# Shaping a minibinder against an actinomycete prolyl isomerase

The target was a peptidyl-prolyl cis-trans isomerase from Actinomycetes, an enzyme that speeds rotation about the peptide bond preceding proline. The site combined a hydrophobic pocket, the face of a neighboring sheet and several surrounding loops.

Target sequence: MENMNVSGEFGRKPTLEFTDSTPSDELLVEVLHEGDGQVVEPGDTIHCHYLGQVWDGNVFDNSYDRGAPLSFQIGVGMVIPGWDEGLVGKRVGDRVLLSIPAELGYGERGVPQAGIPGGATLVFVTDILGVN

The starting minibinder, 90 residues long: MIIDKEPFIFEVELEKNKDGSPAVYLYVKDKETGKYLFVYVINLKKYLGDADLSKEKNKKKVEKIIYKVIERYVYYEKKEKKKKKKKKKQ

This is the structural model for those sequences.
Amino acid sequence: MENMNVSGEFGRKPTLEFTDSTPSDELLVEVLHEGDGQVVEPGDTIHCHYLGQVWDGNVFDNSYDRGAPLSFQIGVGMVIPGWDEGLVGKRVGDRVLLSIPAELGYGERGVPQAGIPGGATLVFVTDILGVN
Amino acid sequence: MIIDKEPFIFEVELEKNKDGSPAVYLYVKDKETGKYLFVYVINLKKYLGDADLSKEKNKKKVEKIIYKVIERYVYYEKKEKKKKKKKKKQ
């Protein structure tokens, strides 16, 4: 992805490095590692490891340090729109890089108590481990 | 609204999306540390259309959606905990 780099292998906690440029105001989606598994469809429950980081800022969450993936329903309007739009159509075994502008994330409100300021562009690395 | 399901606290806030449509922010917290673990953003228009949320019947539908999301979160957390116990016992 332009203006940043991701280090680390599928299934392991990644490290993100940012250049000094401004993030995109659009949703950007890049598959860093291609899986060959089942395609994610709306309504599926997916099982993911992920790391979430404010663009050129703090890591506000990651499942790798918790030692367990997150399981949730995708494509049904229960998570931020950037996840629904970025993850539907991907495959089990994909490592997906998402740059999510605030309007597809947590908006002008943010989640400041969780380290996500208002107006923040969010970067997620998401490893799709399974689908049900 | 606050729902205590040990070891988690779930906090519920009714908000508006950028387009003015209603959304629920459902916060998952670790009860012991107070750390936010995840935030659901539930698009109510997708489930209730343009239903008047001031009406009690519609508030109950929103509650049902919220509890269903909570139950699913807790279910998968318990499932992952069982997987970890199996690995430790081998």

All structures and outcomes here were computed, not measured, with each effect judged by comparing modelled interfaces. Each design was made from the best one so far, called the parent. Target residues are labelled as such, and all others belong to the binder.

## The pocket and its flanking loops

Y36L+R72D+E80D came out about level with the starting design in the prediction. In a binder loop, L36 lay against target Q113 and A114 as the tyrosine had. On helix 2, D80 stayed against target A68 and P69, while D72 gave up the arginine's hydrogen bond to target T45. That bond appeared dispensable in this combination, and the parent was retained.

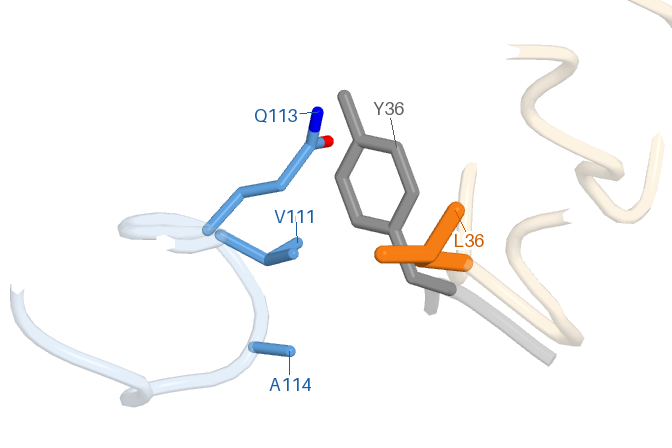
Y36L beside target V111, Q113 and A114, with the old side chain gray, the new one orange and target residues blue. Throughout, dashed lines are the polar contacts of just the one model drawn; a bond that most other predictions lack is treated as absent in the text.

Y36T alone also left predicted binding about the same and was not kept. Threonine still touched target A114, but met target Q113 with a hydrogen bond in place of the ring's packing. This position did not seem to need an aromatic residue.

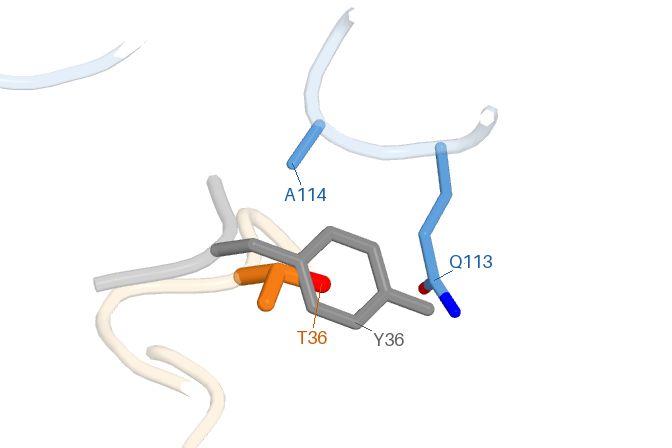
Y36T with target Q113 and A114.

F38T made the binder far less likely to bind, by the model. From strand 4, F38 had nestled among target L70, V79 and W83, whereas the variant could not be placed reliably. A small, polar threonine probably left too much of this hydrophobic pocket empty.

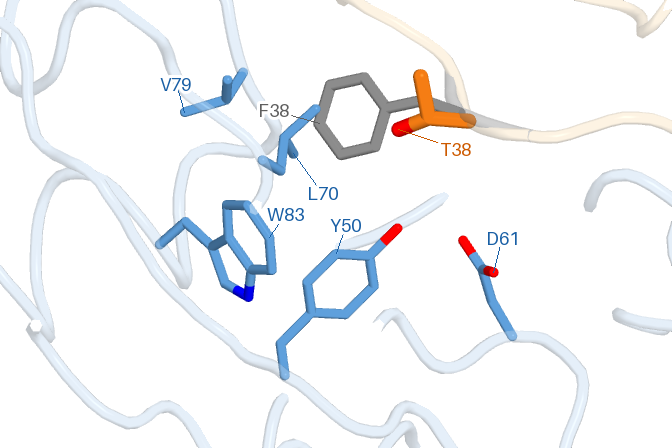
F38T laid onto the parent's pose, among target Y50, L70, V79 and W83.

E15W+V69W underperformed badly in silico. In the parent, E15 on strand 2 formed a salt bridge with target R109, and V69 on helix 2 rested on target M78. The variant had no dependable binding mode. Lost charge pairing or crowding by either tryptophan could have been responsible.

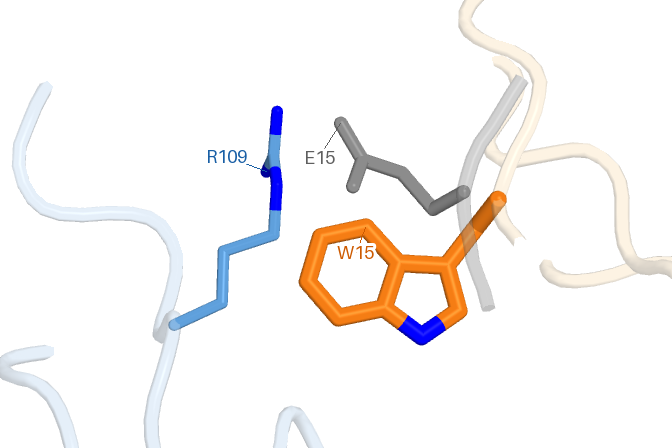
E15W overlaid on the parent's pose, next to target R109.

## Strand 4 and the helices beside it

With V41L, predicted binding was stronger, and this design became the parent. Both residues paired their backbone with target M78 and V79 and touched target I80, while leucine lost a contact with target Y106. Its longer side chain may have fitted the hydrophobic surface better, but the contacts alone did not explain the gain.

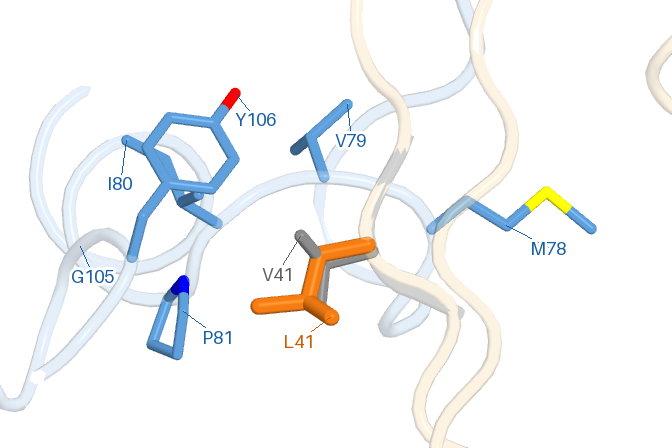
V41L surrounded by target M78, V79, I80 and Y106.

Y27L+I65M+Y76K made little computed difference and was set aside. On strand 3, L27 exchanged a hydrogen bond to target R109 and contact with target V111 for packing against target Q113. M65, like the isoleucine, only grazed target M78. On helix 2, Y76 had covered target T45, H47 and S71, whereas K76 hydrogen-bonded to target S71 and the backbone of target P69. Gains and losses may have cancelled.

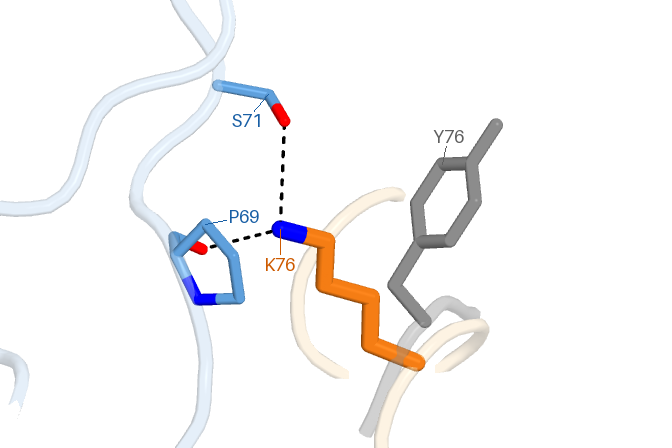
Y76K near target P69 and S71, with the old binder laid onto the new pose.

I42Y was computed to be highly unfavorable. I42, on strand 4, had only brushed target G77 and M78, yet replacing it left the model unsure where the binder sat. The larger ring may have crowded the strand pairing or disturbed the binder's own packing.

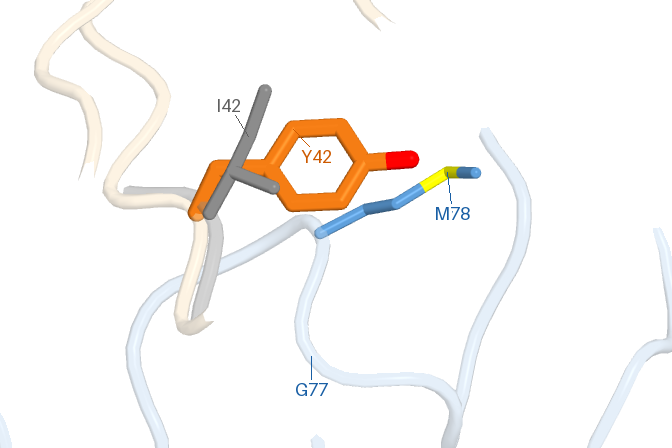
I42Y beside target G77 and M78.

K46R+Y76M came out far behind in the prediction. On helix 1, R46 reproduced the lysine's hydrogen bond to the backbone of target G75 and its contact with target V76. M76 kept target S71 but lost target T45 and H47. Methionine offered neither tyrosine's broad ring nor the hydrogen bonds K76 had made, a plausible cause, although K46R could not be cleared.

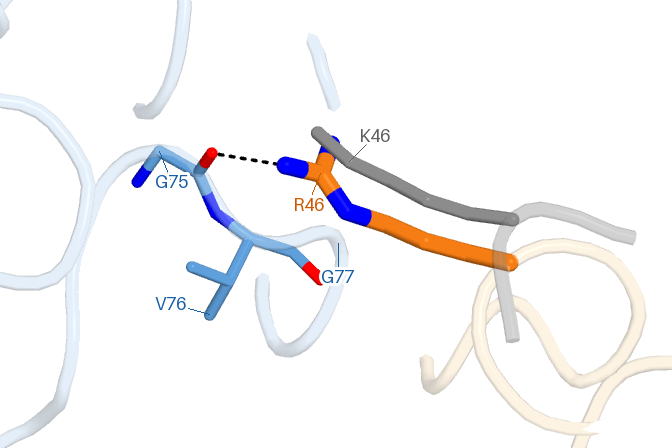
K46R with target G75, V76 and G77.

Predicted binding was much weaker for F38M+L41A+K46R, and no reliable complex emerged. The design removed the ring from the pocket, shortened the side chain lying on target I80 and again put arginine beside target V76. Losing hydrophobic bulk at two strand 4 positions was a likely explanation, though no single mutation could be blamed.

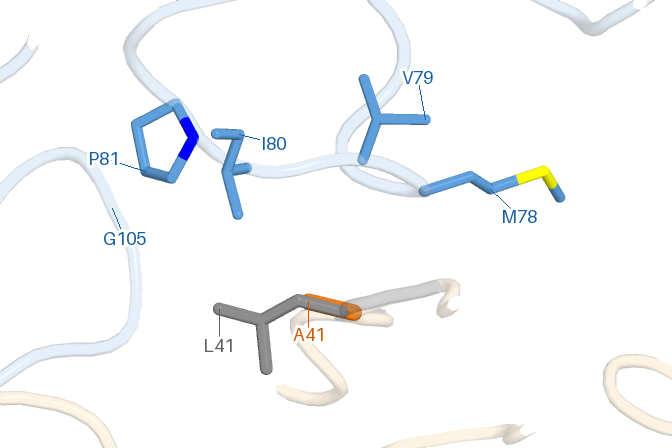
L41A laid onto the parent's pose, near target M78, V79, I80 and P81.

L37H+K46F also fell far behind in the prediction, with no convincing placement on the target. L37 had sat at the fringe of target Y50, D61 and R66, where a more polar ring may have fitted poorly. Phenylalanine, meanwhile, could not supply the lysine's hydrogen bond to target G75. Either change could have contributed.

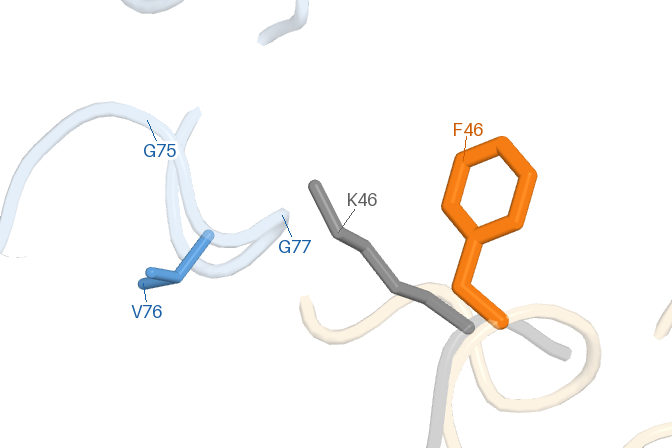
K46F overlaid on the parent's pose, by target G75, V76 and G77.

Y27L+Y40F+Y47H outperformed the parent in silico, and all three mutations were carried forward. L27 lost the hydrogen bond to target R109 but lay against target V111 and Q113, while nearby Y25 gained contacts with target Y106 and V111. F40 settled onto target V79, which the tyrosine had scarcely reached, perhaps because dropping the hydroxyl suited that nonpolar surface. H47 preserved the tyrosine's hydrogen bond to the backbone of target V76 and its packing against target V76 and M78. The credit belonged to the combination.

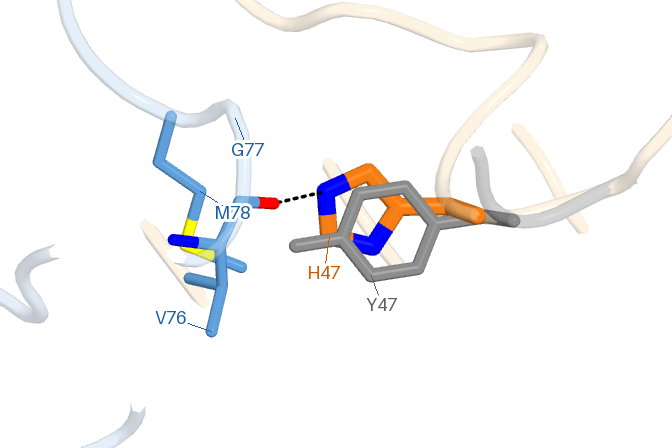
Y47H with target V76, G77 and M78.

## Around the target's methionine and arginine loops

I65L was computed to be roughly neutral and was not adopted. I65 had no lasting target contact in this parent, and leucine only skimmed target M78. This helix 2 position seemed too peripheral for a conservative swap to matter.

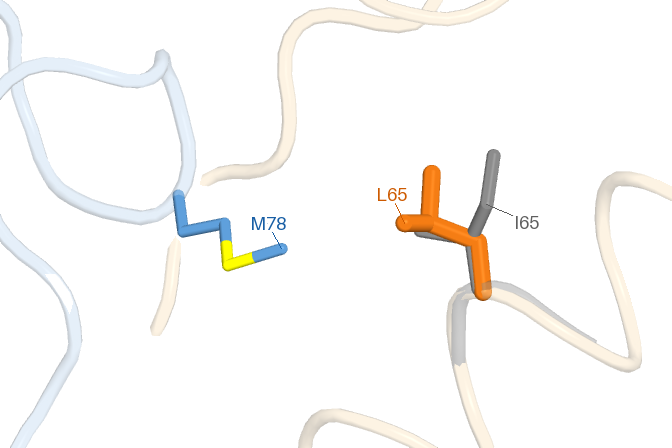
I65L near target M78.

E13D+K46Y performed on a par with the parent in silico, so the parent stayed. On strand 2, the shorter D13 still formed a salt bridge with target R109, suggesting that either acid could serve. Y46 kept contact with target V76 and added a hydrogen bond to the backbone of target G75. That an aromatic residue was tolerated here cast more suspicion on L37H in the earlier pair.

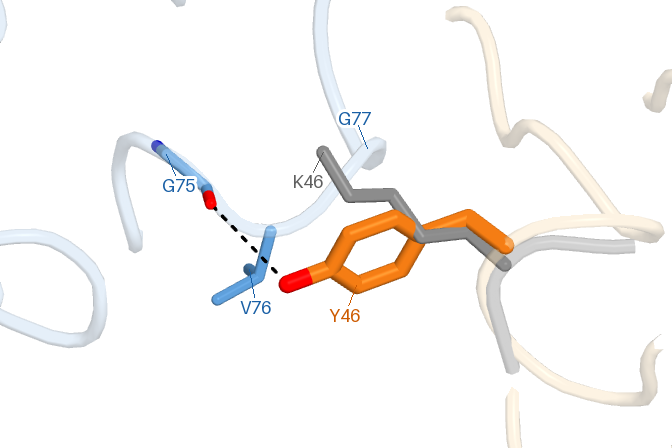
K46Y beside target G75, V76 and G77.

L27F+L41M weakened predicted binding. M41 retained the leucine's backbone pairing and its contact with target I80. F27 held on to target V111 but lost target Q113, and Y25 lost both its hydrogen bond to target Y106 and its contact with target V111. A ring at position 27 may have hindered its neighbor, though the flexible methionine could also have carried a cost.

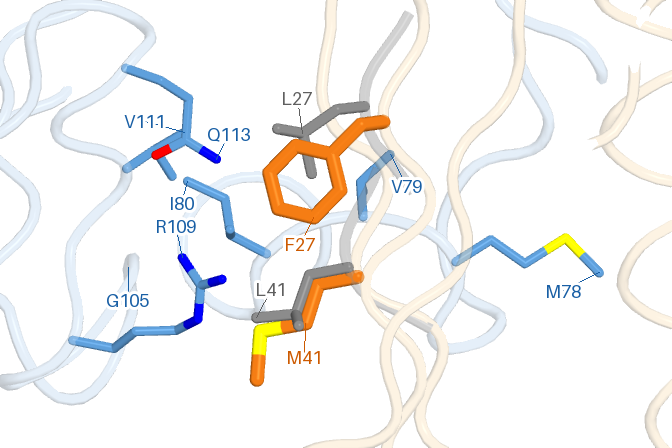
L41M and L27F with target M78, V79, I80, V111 and Q113.

## Helix 2 and the edges of the site

N17F+E77M came out ahead in the prediction and became the parent. On helix 2, E77 had hardly reached target P69, whereas M77 leaned on target L70, a residue also contacted by F38 and Y73. Trading a charge for a nonpolar side chain plausibly extended that hydrophobic patch. Position 17 made no steady target contact before or after, but an indirect contribution remained possible.

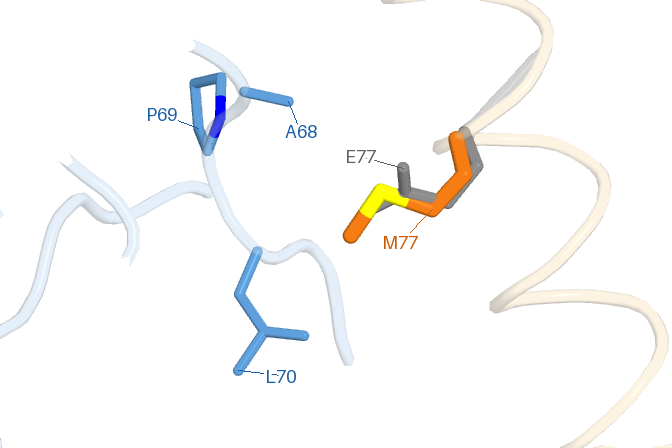
E77M with target A68, P69 and L70.

By the model, K46Y+R72M was about as likely to bind as the parent, and it was not kept. Y46 made fuller contact with target V76, while M72 kept target F72 and swapped the hydrogen bond to target T45 for packing against target M78. Binder H47 lost its packing against target V76 and M78, so contacts seemed mostly to have been redistributed.

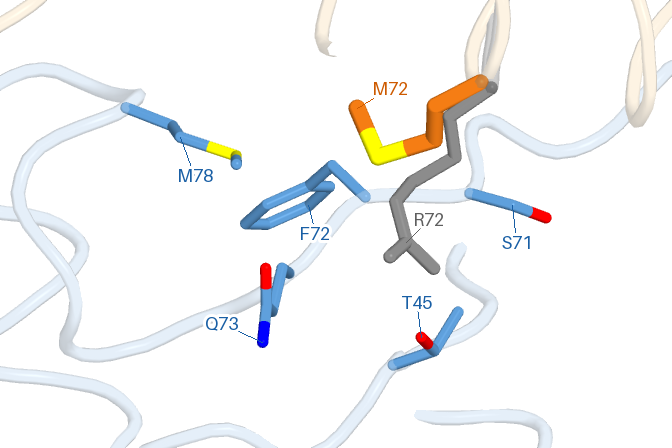
R72M among target T45, F72, Q73 and M78.

K84N left predicted binding essentially unchanged, and the parent stood. The lysine had hydrogen-bonded to the backbone of target R66 and G67, while asparagine bonded only to the latter. A shorter polar residue appeared sufficient this far along helix 2.

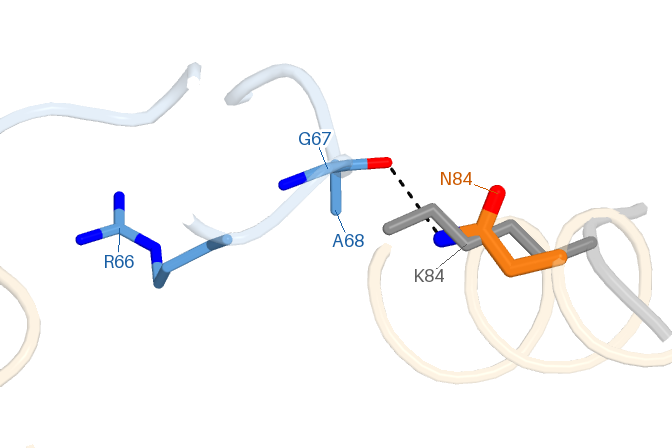
K84N near target R66, G67 and A68.

Y25K+R72Y+E80V was computed to be unfavorable. K25 lost the tyrosine's hydrogen bond and packing with target Y106. Although it bonded to the backbone of target G110, it brought a positive charge close to target R109, whose salt bridge with E13 disappeared. Y72 added packing against target T45 and Q73, and V80 lost target P69. Repulsion and the missing ring at position 25 offered the simplest explanation, but that mutation was not tested alone.

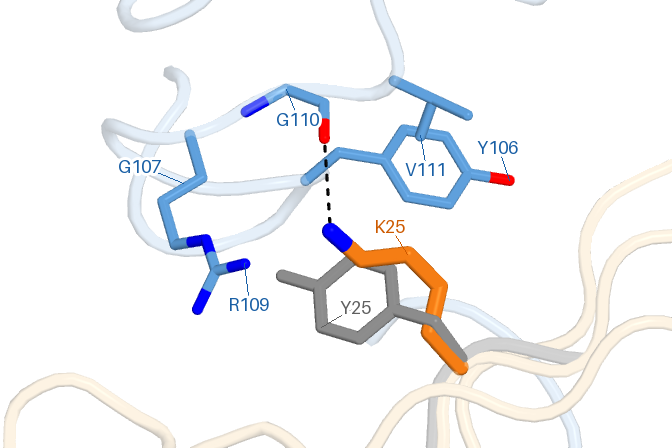
Y25K with target Y106, R109, G110 and V111.

E15G+K46Y+E71N drew level in the prediction and was not carried forward. Glycine gave up the salt bridge to target R109, Y46 again lay on target V76, and position 71 remained without a steady contact. The E15 bridge thus seemed expendable in this setting, hinting that tryptophan bulk had mattered more than lost charge in E15W+V69W.

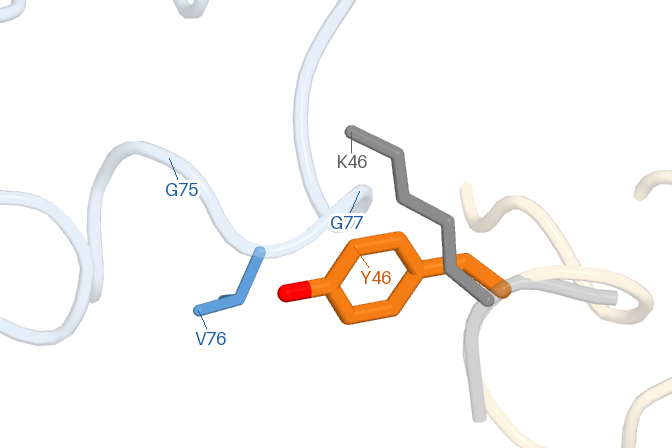
K46Y alongside target G75, V76 and G77.

## The whole interface

The best design was the one produced by N17F+E77M, which also inherited V41L and Y27L+Y40F+Y47H. Its predicted binding was far stronger than that of the starting design, and its interface was modelled with confidence.

Its sequence: MIIDKEPFIFEVELEKFKDGSPAVYLLVKDKETGKYLFVFLINLKKHLGDADLSKEKNKKKVEKIIYKVIERYVYYMKKEKKKKKKKKKQ

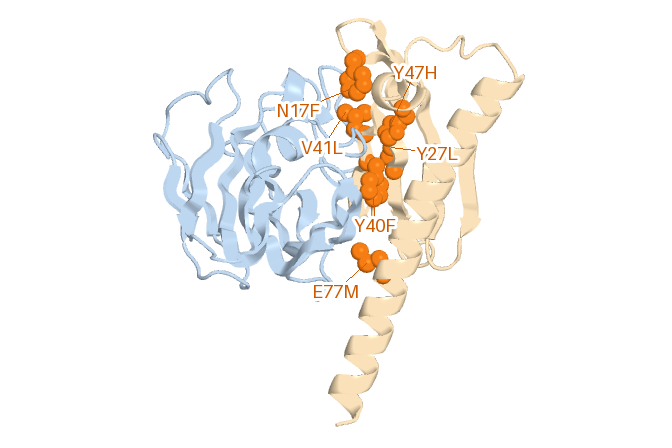
The whole final complex, with the target pale blue, the binder pale orange and side chains that differ from the start as orange spheres.

The predictions favored an interface centered on strand 4. F38 set an aromatic ring among target Y50, L70, V79 and W83, while the backbones of L41 and N43 paired with target G77 through V79. Leucine was preferred to valine at position 41, the only gain traced to a single mutation.

Toward the target loop carrying R109 and V111, the favored arrangement had tyrosine at 25, leucine at 27 and an acidic residue within reach of the arginine. Elsewhere it included nonpolar F40 against target V79, M77 against target L70, and a hydrogen bond from position 47 to the backbone of target V76. Position 76 seemed to suit either a broad ring or a hydrogen-bonding side chain. These preferences came from combined mutations and were less certain. Positions 36, 65 and 84 tolerated the swaps tried.

The predictions argued most clearly against a small polar residue at 38 and a bulky tyrosine at 42. More tentatively, they disfavored positive charge beside target R109, alanine at 41, histidine at 37, methionine at 76 and tryptophan at 15 or 69.